Scientist: The target is a DUF3558 domain-containing protein from Amycolatopsis.

Target sequence: MAGAPASSSSLPTTTSSSAPPPAPFVPAVSPAHLSAACPFLSPAEFAKTFDDTDVDASSERPQTHQDQFTAYNCEYRLADPPGTHLGTLTVGGVPSLLSPQKALQLFSESCADDVQSLYEAAMYCDTKDGGTDIVVAKFSHGETRLATISLVNPPDGTMRAEYTAVMKTLEGRL

Starting binder sequence: QMTLKELFEAFLRLFRDYLRDRSLAKGETDKKMKKYANGEGEEAEEKKEEIKEEFAEEMAELDRELEEQIYEPLEEYRRGQ

Computed backbone of the complex, before any changes:
Amino acid sequence: MAGAPASSSSLPTTTSSSAPPPAPFVPAVSPAHLSAACPFLSPAEFAKTFDDTDVDASSERPQTHQDQFTAYNCEYRLADPPGTHLGTLTVGGVPSLLSPQKALQLFSESCADDVQSLYEAAMYCDTKDGGTDIVVAKFSHGETRLATISLVNPPDGTMRAEYTAVMKTLEGRL
Amino acid sequence: QMTLKELFEAFLRLFRDYLRDRSLAKGETDKKMKKYANGEGEEAEEKKEEIKEEFAEEMAELDRELEEQIYEPLEEYRRGQ
């Protein structure tokens, strides 16, 4: 009992001994090593940002390239009816010789217009294909970390306050 | 002569473009699936499965293309050009 993380799950661990009960989302908080994307943004936080729709999130297989960096992906989909793709959060790190500002600059090259950055560590823009990219970059644990959200069908209307809130959430967690 | 910084700039551009292409493929697949959202028995389910197979093939092709594209700047860096 003493060494178990069961105190974070006050109800009996559940549905299986390896699957706890519906535990609260436990966010990533500047982890020493990246290992997944979904802990950086809960389905509820995603849904709040883009409209209070029920959202499911699932991890996709990580992608490791040339043993140099790994990208982690979290796909967000409607829960009901299930299956509609809403967006993908991608999290990864690159060597610190690429600054966060340079990383944002590289992503901004695909923007359809000149409106880029909301503040030093984050930007969003409409892309030339009609989607929206949201990008956050931060120096953390000796590397430049990136979190990107790619939306193919962004919500109607201006989402500036919501996009700003999600950017600050991701920045705090990278 | 490509520097290490320039190598990772090239990687990041390729990865950015790959992420965009992935996102577009997911959006296009969703549009195709919506045509059959009202389901009309076995034929509708066969079309949905065909769409899922086409998506899986497209995603595998994007993954292969990225891996091929990454090799070129890596080889240039290694050659000291």
């Amino acid at each position: 009992m003493a060494g178990a993380p069961a105190s974070s799950s006050s109800l009996p661990t559940t549905t299986s001994s390896s699957a706890p009960p519906p535990a609260p989302f436990v966010p990533a908080v500047s982890p020493a090593h990246l290992s997944a994307a979904c802990p950086f943004l809960s389905p509820a936080e995603f849904a709040k940002t883009f409209d209070d729709t029920d959202v499911d999130a699932s991890s996709e297989r990580p992608q490791t390239h040339q043993d140099q960096f790994t990208a982690y992906n979290c796909e967000y989909r409607l829960a009901d009816p299930p299956g509609t793709h809403l967006g993908t959060l991608t999290v990864g790190g690159v060597p610190s010789l690429l600054s966060p500002q340079k990383a944002l600059q590289l992503f901004s090259e695909s923007c359809a217009d000149d409106v880029q950055s909301l503040y030093e560590a984050a930007m969003y823009c409409d892309t030339k294909d009609g989607g929206t990219d949201i990008v956050v970059a931060k120096f953390s644990h000796g590397e430049t970390r990136l979190a990107t959200i790619s939306l193919v069908n962004p919500p109607d209307g201006t989402m500036r306050a919501e996009y700003t809130a999600v950017m600050k959430t991701l920045e705090g967690r990278l | 002569q490509m520097t290490l910084k320039e190598l990772f700039e090239a990687f990041l551009r390729l990865f950015r473009d790959y992420l965009r292409d992935r996102s577009l493929a997911k959006g296009e697949t969703d549009k195709k699936m919506k045509k059959y959202a009202n389901g009309e028995g076995e034929e509708a389910e066969e079309k949905k499965e065909e769409i899922k197979e086409e998506f899986a093939e497209e995603m595998a092709e994007l993954d292969r293309e990225l891996e091929e594209q990454i090799y070129e700047p890596l080889e240039e860096y290694r050659r000291g050009q």

All structures and outcomes here come from computed predictions, not from measurements.

The first candidate is Phe8Trp, in the binder's first helix, where the phenylalanine rests against target Gln68 and Pro95. How is it predicted to bind compared with the starting design?

Colleague: More weakly, so the start remains the running best. The modelled binder adopts a different pose, with tryptophan against target Ala71, Thr90, Gly92 and Leu146 and hydrogen-bonded to Thr148. In this sequence, the larger ring may favor a poorer docking arrangement.

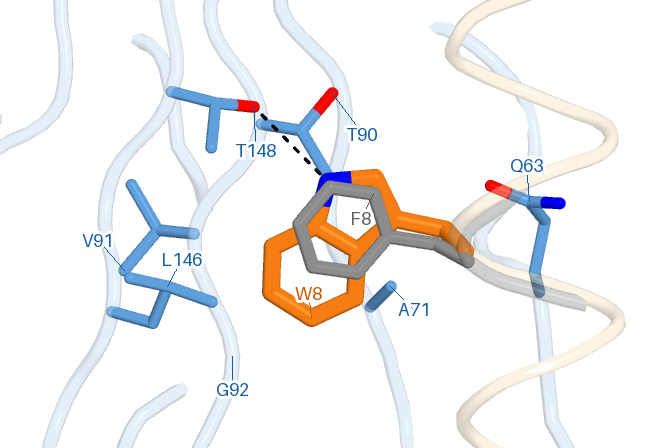
Phe8Trp, with the old binder laid onto the new pose, the old side chain gray, the new one orange, and target residues including Ala71, Thr90 and Thr148 blue. In every panel, a dashed line is a polar contact in that particular model; a bond that most other predictions lack is treated as absent in the text.

Scientist: Binder Leu12 sits against target Val94, Leu106 and Leu146. Does Leu12Ala hurt or help?

Colleague: It hurts predicted binding badly, and the binder cannot be placed reliably. Alanine is probably too short to fill that hydrophobic patch.

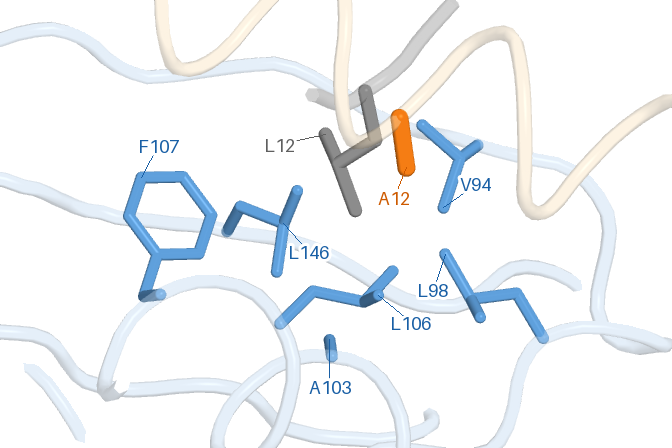
Leu12Ala, with target Val94, Leu106 and Leu146.

Scientist: Binder Arg22 forms a salt bridge with target Glu60. Is Arg22Tyr likely to hurt the interaction?

Colleague: Yes, the predicted loss is large. Tyrosine touches target Thr88, but the salt bridge goes, as do contacts from binder Phe8 to target Gln68 and binder Glu9 to target Leu98. The charge pair may help seat the whole helix.

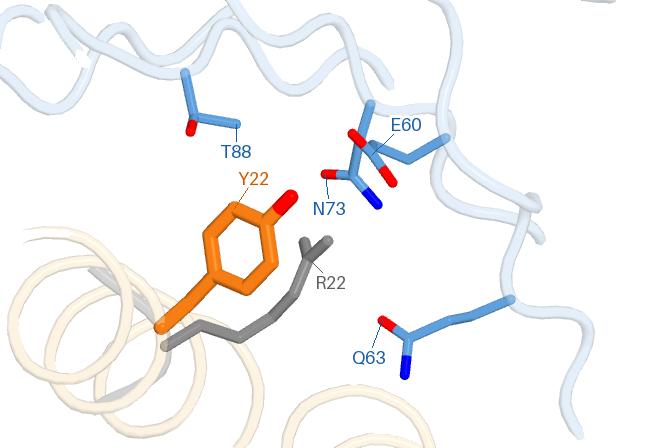
Arg22Tyr, with target Glu60 and Thr88.

Scientist: Binder Arg16 pairs with target Glu109, hydrogen-bonds to the Leu106 backbone and touches Phe107 and Ser110. Arg16Met would impair recognition. True?

Colleague: True, predicted recognition is severely impaired, and no dependable pose emerges. Methionine is long and flexible but has neither the charge nor the hydrogen-bond donors, which probably explains the loss.

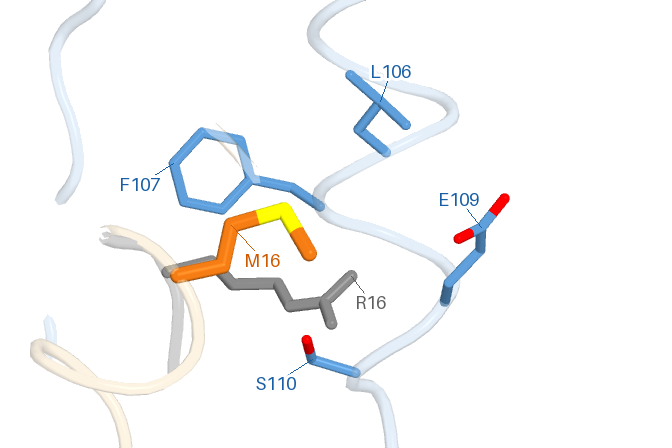
Arg16Met, with target Leu106, Phe107, Glu109 and Ser110.

Scientist: Binder Glu9 lies against target Leu98 and Leu106. How does Glu9Ser compare with the running best?

Colleague: It is predicted to bind far more weakly, with its placement uncertain. Glutamate's methylene groups may cover those leucines in a way that the short serine cannot.

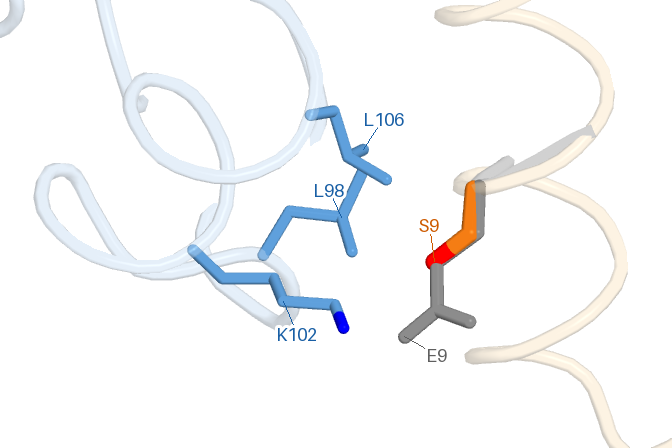
Glu9Ser, with target Leu98, Lys102 and Leu106.

Scientist: Binder Arg20 only grazes target Asp133. Say whether Arg20Phe hurts or helps.

Colleague: It hurts greatly in the prediction, leaving no trustworthy pose. Despite arginine's light contact, an aromatic ring may be a poor substitute for positive charge near target Asp129 and Asp133.

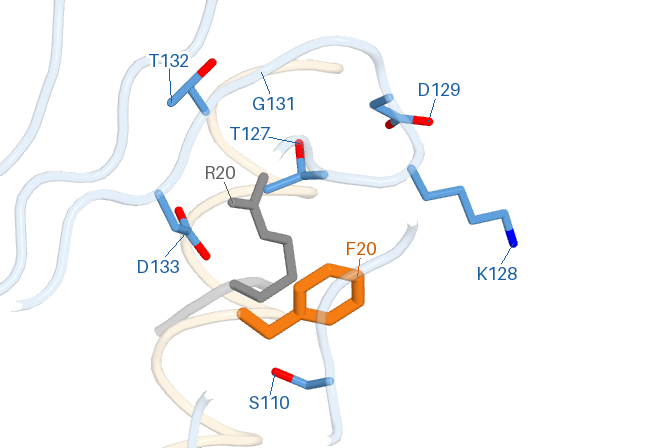
Arg20Phe, with target Thr127, Asp129 and Asp133.

Scientist: Binder Phe11 leans on target Gln68. Could you tell me whether Phe11Ile is likely to hurt?

Colleague: No, it is predicted to help, and this candidate becomes the running best. Isoleucine hardly reaches Gln68, while binder Arg20 gains a salt bridge with target Asp129. A smaller side chain may let the helix settle more favorably.

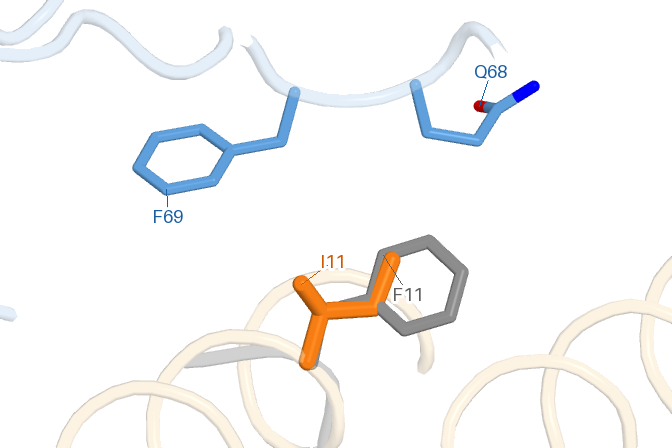
Phe11Ile, with target Gln68 and Phe69.

Scientist: Binder Arg13 touches target Leu106 and pairs with Glu109, while binder Leu19 meets target Thr90. Arg13Lys with Leu19Phe would impair recognition. True?

Colleague: True, the predicted impairment is large, with no reliable placement. Lysine's shorter reach or phenylalanine's bulk could be responsible, but this candidate cannot separate them.

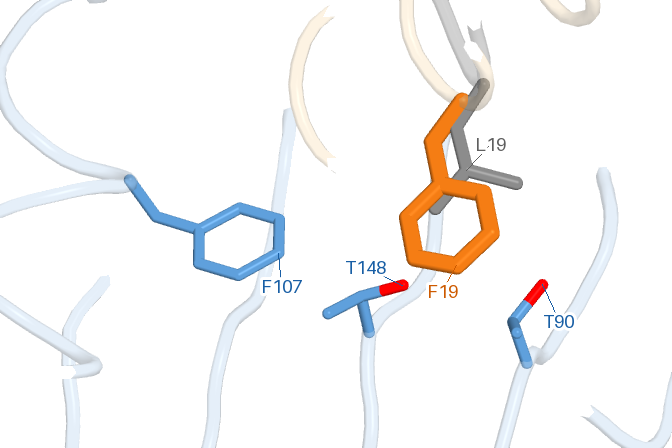
Leu19Phe, with target Thr90, Phe107 and Thr148.

Scientist: In the binder's second helix, Glu67 hydrogen-bonds with target His65 and Gln66. Describe how Glu67Leu binds compared with the running best.

Colleague: Far more weakly, by prediction, and its pose is unresolved. Leucine's side chain cannot hydrogen-bond, so this helix probably loses a polar anchor.

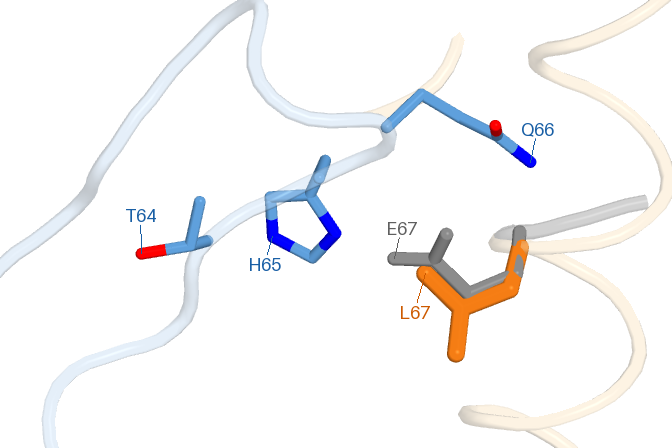
Glu67Leu laid onto the earlier design's pose, with target Thr64, His65 and Gln66.

Scientist: Arg16Met comes up again, now with Ile11 in the binder. The arginine still engages target Leu106, Phe107, Glu109 and Ser110. Does the mutation hurt or help here?

Colleague: It again hurts predicted binding severely, and no convincing pose appears. The gain at position 11 apparently cannot make up for losing arginine's polar bonds.

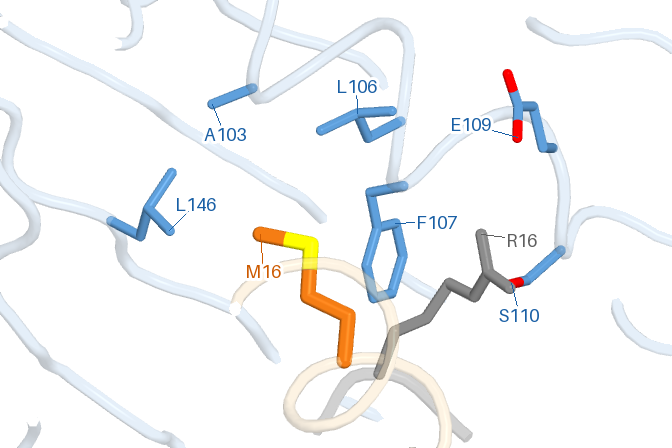
Arg16Met, with target Leu106, Phe107, Glu109 and Leu146.

Scientist: Binder Leu4 contacts target Leu97. Is Leu4Glu likely to harm the interaction?

Colleague: No, it is expected to help, and it joins Phe11Ile in the running best. Glutamate still touches Leu97. Binder Tyr18 loses its packing against target Gln63, and binder Lys26 loses a salt bridge to target Glu75, so the contacts don't explain the gain.

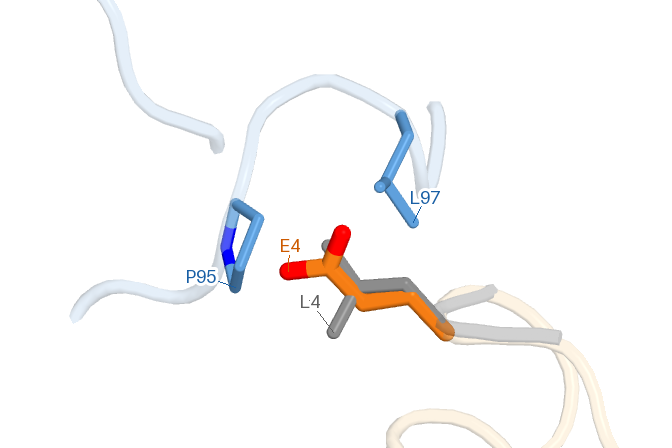
Leu4Glu, with target Pro95 and Leu97.

Scientist: Arg16Tyr replaces the binder arginine that bonds to target Glu109 and the Leu106 backbone. It would impair recognition. True?

Colleague: True, predicted recognition falls sharply. Tyrosine lies against target Leu106 and Phe107 but makes neither bond. Binder Leu12 also loses target Val94 and Leu98, and binder Arg20 its packing against target Thr127. As with methionine, bulk seems unable to replace arginine's charged tip.

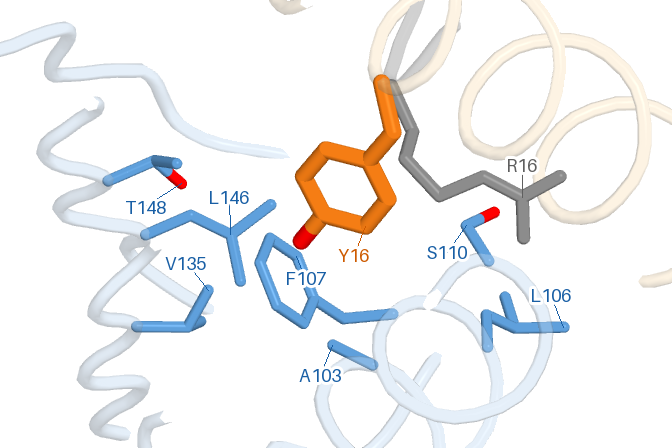
Arg16Tyr, with target Leu106, Phe107 and Ser110.

Scientist: The next candidate combines Glu9Ile and Asp63Gln. Binder Glu9 touches target Leu98, Lys102 and Leu106, and binder Asp63 hydrogen-bonds to the target's Gln63. How does it compare with the running best?

Colleague: It is predicted to bind more weakly. Isoleucine keeps the same neighbors, but the new glutamine only brushes target Gln63, and binder Arg16 loses target Ser110. Gains elsewhere, including a salt bridge from binder Lys26 to target Glu75, don't compensate. The lost hydrogen bond or isoleucine's branched shape may matter, but neither mutation is isolated.

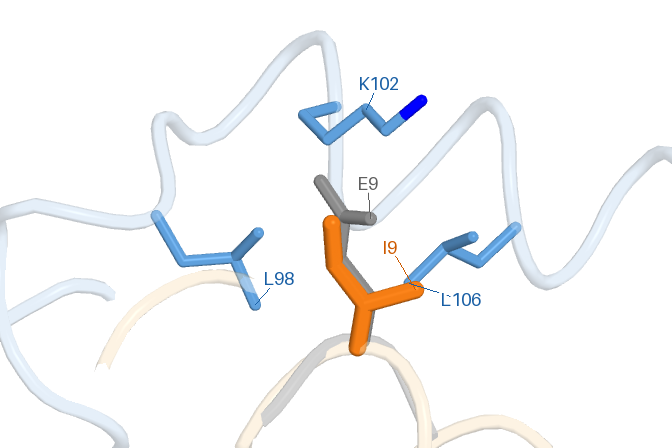
Glu9Ile, with target Leu98, Lys102 and Leu106.

Scientist: Binder Phe8 now rests against target Gln68, Val94 and Pro95. Does Phe8Tyr hurt or help?

Colleague: Neither. Predicted binding is about the same, and the running best stays. Tyrosine keeps those contacts and adds hydrogen bonds to Gln68's side chain and backbone. These may only repay the cost of taking its hydroxyl out of water.

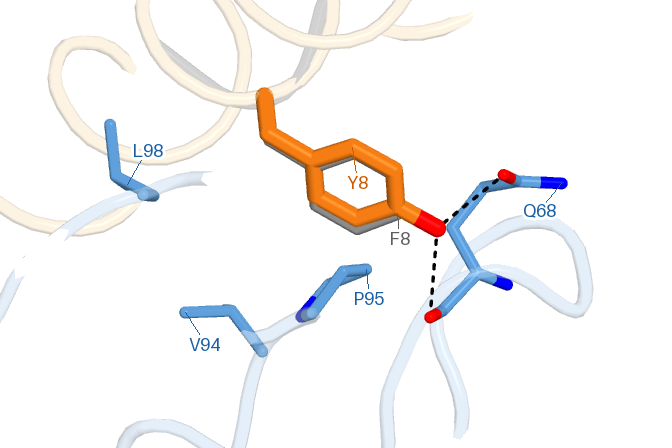
Phe8Tyr, with target Gln68, Val94 and Pro95.

Scientist: Now Phe8Trp comes with Asp30Ser. Binder Phe8 has those same neighbors, while binder Asp30 touches target Thr84 and hydrogen-bonds to the His85 backbone. Is the pair likely to hurt?

Colleague: No, it is predicted to help, and both mutations enter the running best. Tryptophan spreads across target Gln68, Phe69, Val94, Pro95, Leu97 and Leu98. Serine keeps the backbone bond and lies against His85. Nearby, binder Glu9 trades contact with target Leu98 for a salt bridge to Lys102, binder Ile11 shifts from target Gln68 to Phe69, and binder Leu12 gains target Phe107.

Broader hydrophobic coverage could contribute, but Phe8Trp alone fares worse in the starting design. The difference may come from Asp30Ser or from the mutations already carried forward, so neither new residue gets sole credit.

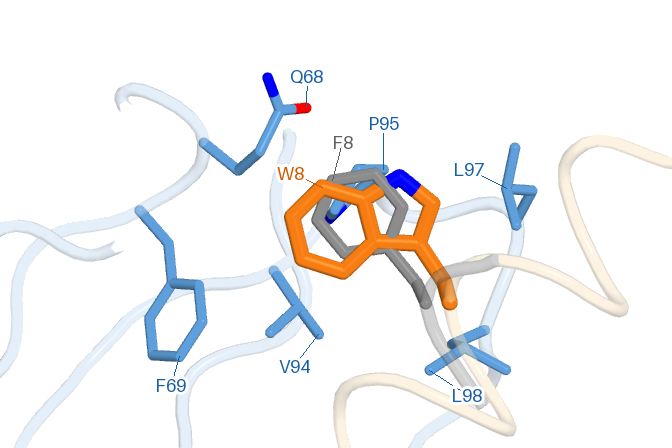
Phe8Trp, with target Gln68, Phe69, Val94, Pro95, Leu97 and Leu98.

Scientist: Binder Leu66 sits against target His65. Leu66Met would impair recognition. True?

Colleague: Not true. Predicted recognition stays about steady, and the running best keeps leucine. Methionine also meets His65, and binder Ile70 gains contact with that histidine. Either nonpolar side chain seems adequate here.

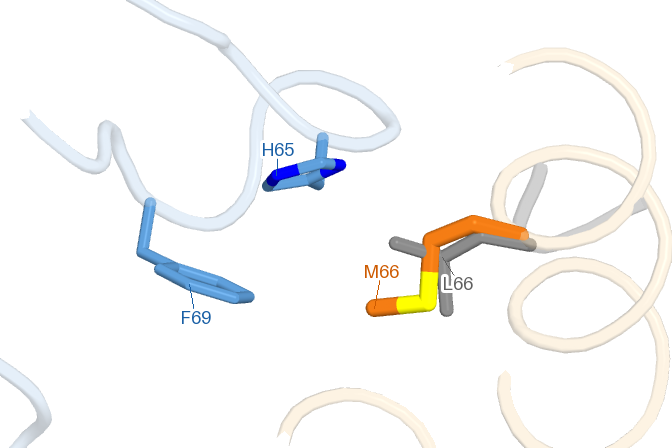
Leu66Met, with target His65 and Phe69.

Scientist: Binder Tyr71 just skims target Gln66. How does Tyr71Lys bind compared with the running best?

Colleague: About equally in the prediction, so it isn't kept. Lysine makes fuller contact with Gln66, and binder Glu67 gains a hydrogen bond to that glutamine. Such polar contacts may offer little over contact with water.

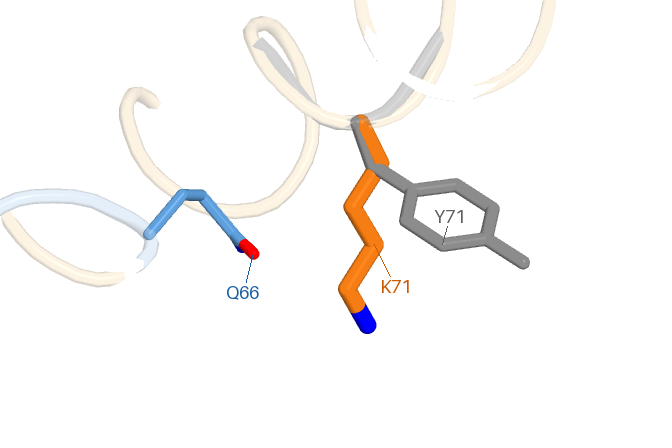
Tyr71Lys, with target Gln66.

Scientist: Binder Glu9 now touches target Leu106 and forms a salt bridge with Lys102. Say whether Glu9Arg hurts or helps.

Colleague: Neither, as predicted binding hardly changes, and glutamate stays. Arginine keeps the Leu106 contact but puts positive charge near Lys102, and binder Trp8 loses target Leu97. Given the serine result, and less clearly the isoleucine one, a long, flexible side chain seems to matter more here than its charge.

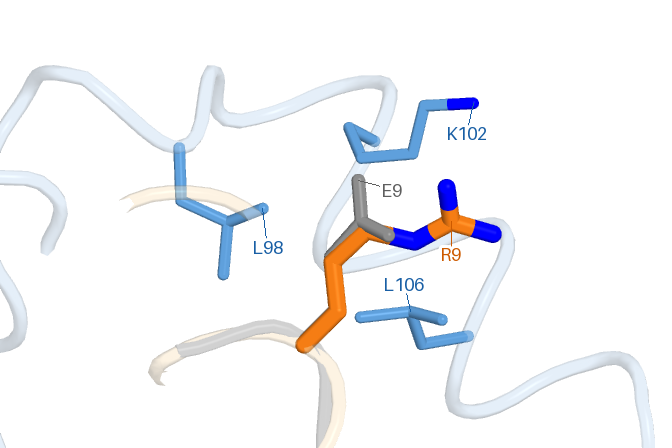
Glu9Arg, with target Leu98, Lys102 and Leu106.

Scientist: Which design is best overall?

Colleague: The one carrying Leu4Glu, Phe8Trp, Phe11Ile and Asp30Ser. It is predicted to bind far better than the start, and its interface is modelled with confidence.

Final binder sequence: QMTEKELWEAILRLFRDYLRDRSLAKGETSKKMKKYANGEGEEAEEKKEEIKEEFAEEMAELDRELEEQIYEPLEEYRRGQ

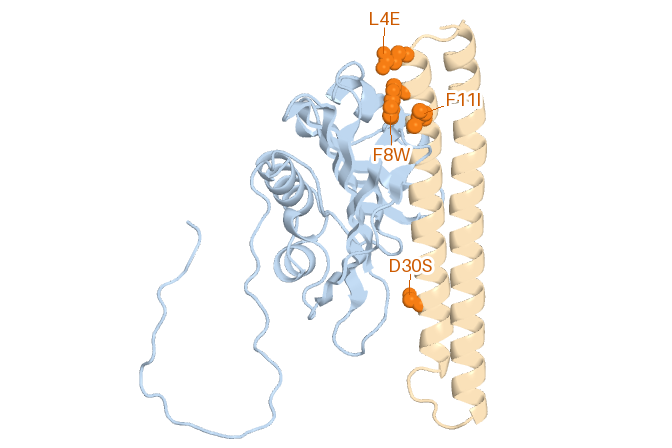
The whole final complex, with the target pale blue, the binder pale orange and the side chains that differ from the start as orange spheres.

Scientist: What does this target want from a binder?

Colleague: The predictions favor a first helix with a hydrophobic center and charged anchors. Binder Leu12 fills the patch around target Leu106, Phe107 and Leu146, and appears to need its bulk. Binder Phe15 and Leu19 cover target Thr90, though neither is varied alone. Position 8 suits an aromatic ring, with tryptophan favored only alongside the other retained mutations, and position 11 prefers isoleucine to phenylalanine.

The favored anchors are binder Arg16 at target Glu109 and the Leu106 backbone, binder Arg20 at target Asp129 and Asp133, and binder Arg22 at target Glu60. On the second helix, the predictions favor Glu67 hydrogen-bonding to target His65 and Gln66. Binder position 9 suits a long side chain of either charge, position 4 prefers glutamate to leucine, and positions 66 and 71 tolerate methionine and lysine, respectively.

The predictions argue against shrinking binder positions 9 or 12, and against swapping the charged anchors for hydrophobic or aromatic residues. An added hydrogen bond or contact does not by itself promise better predicted binding.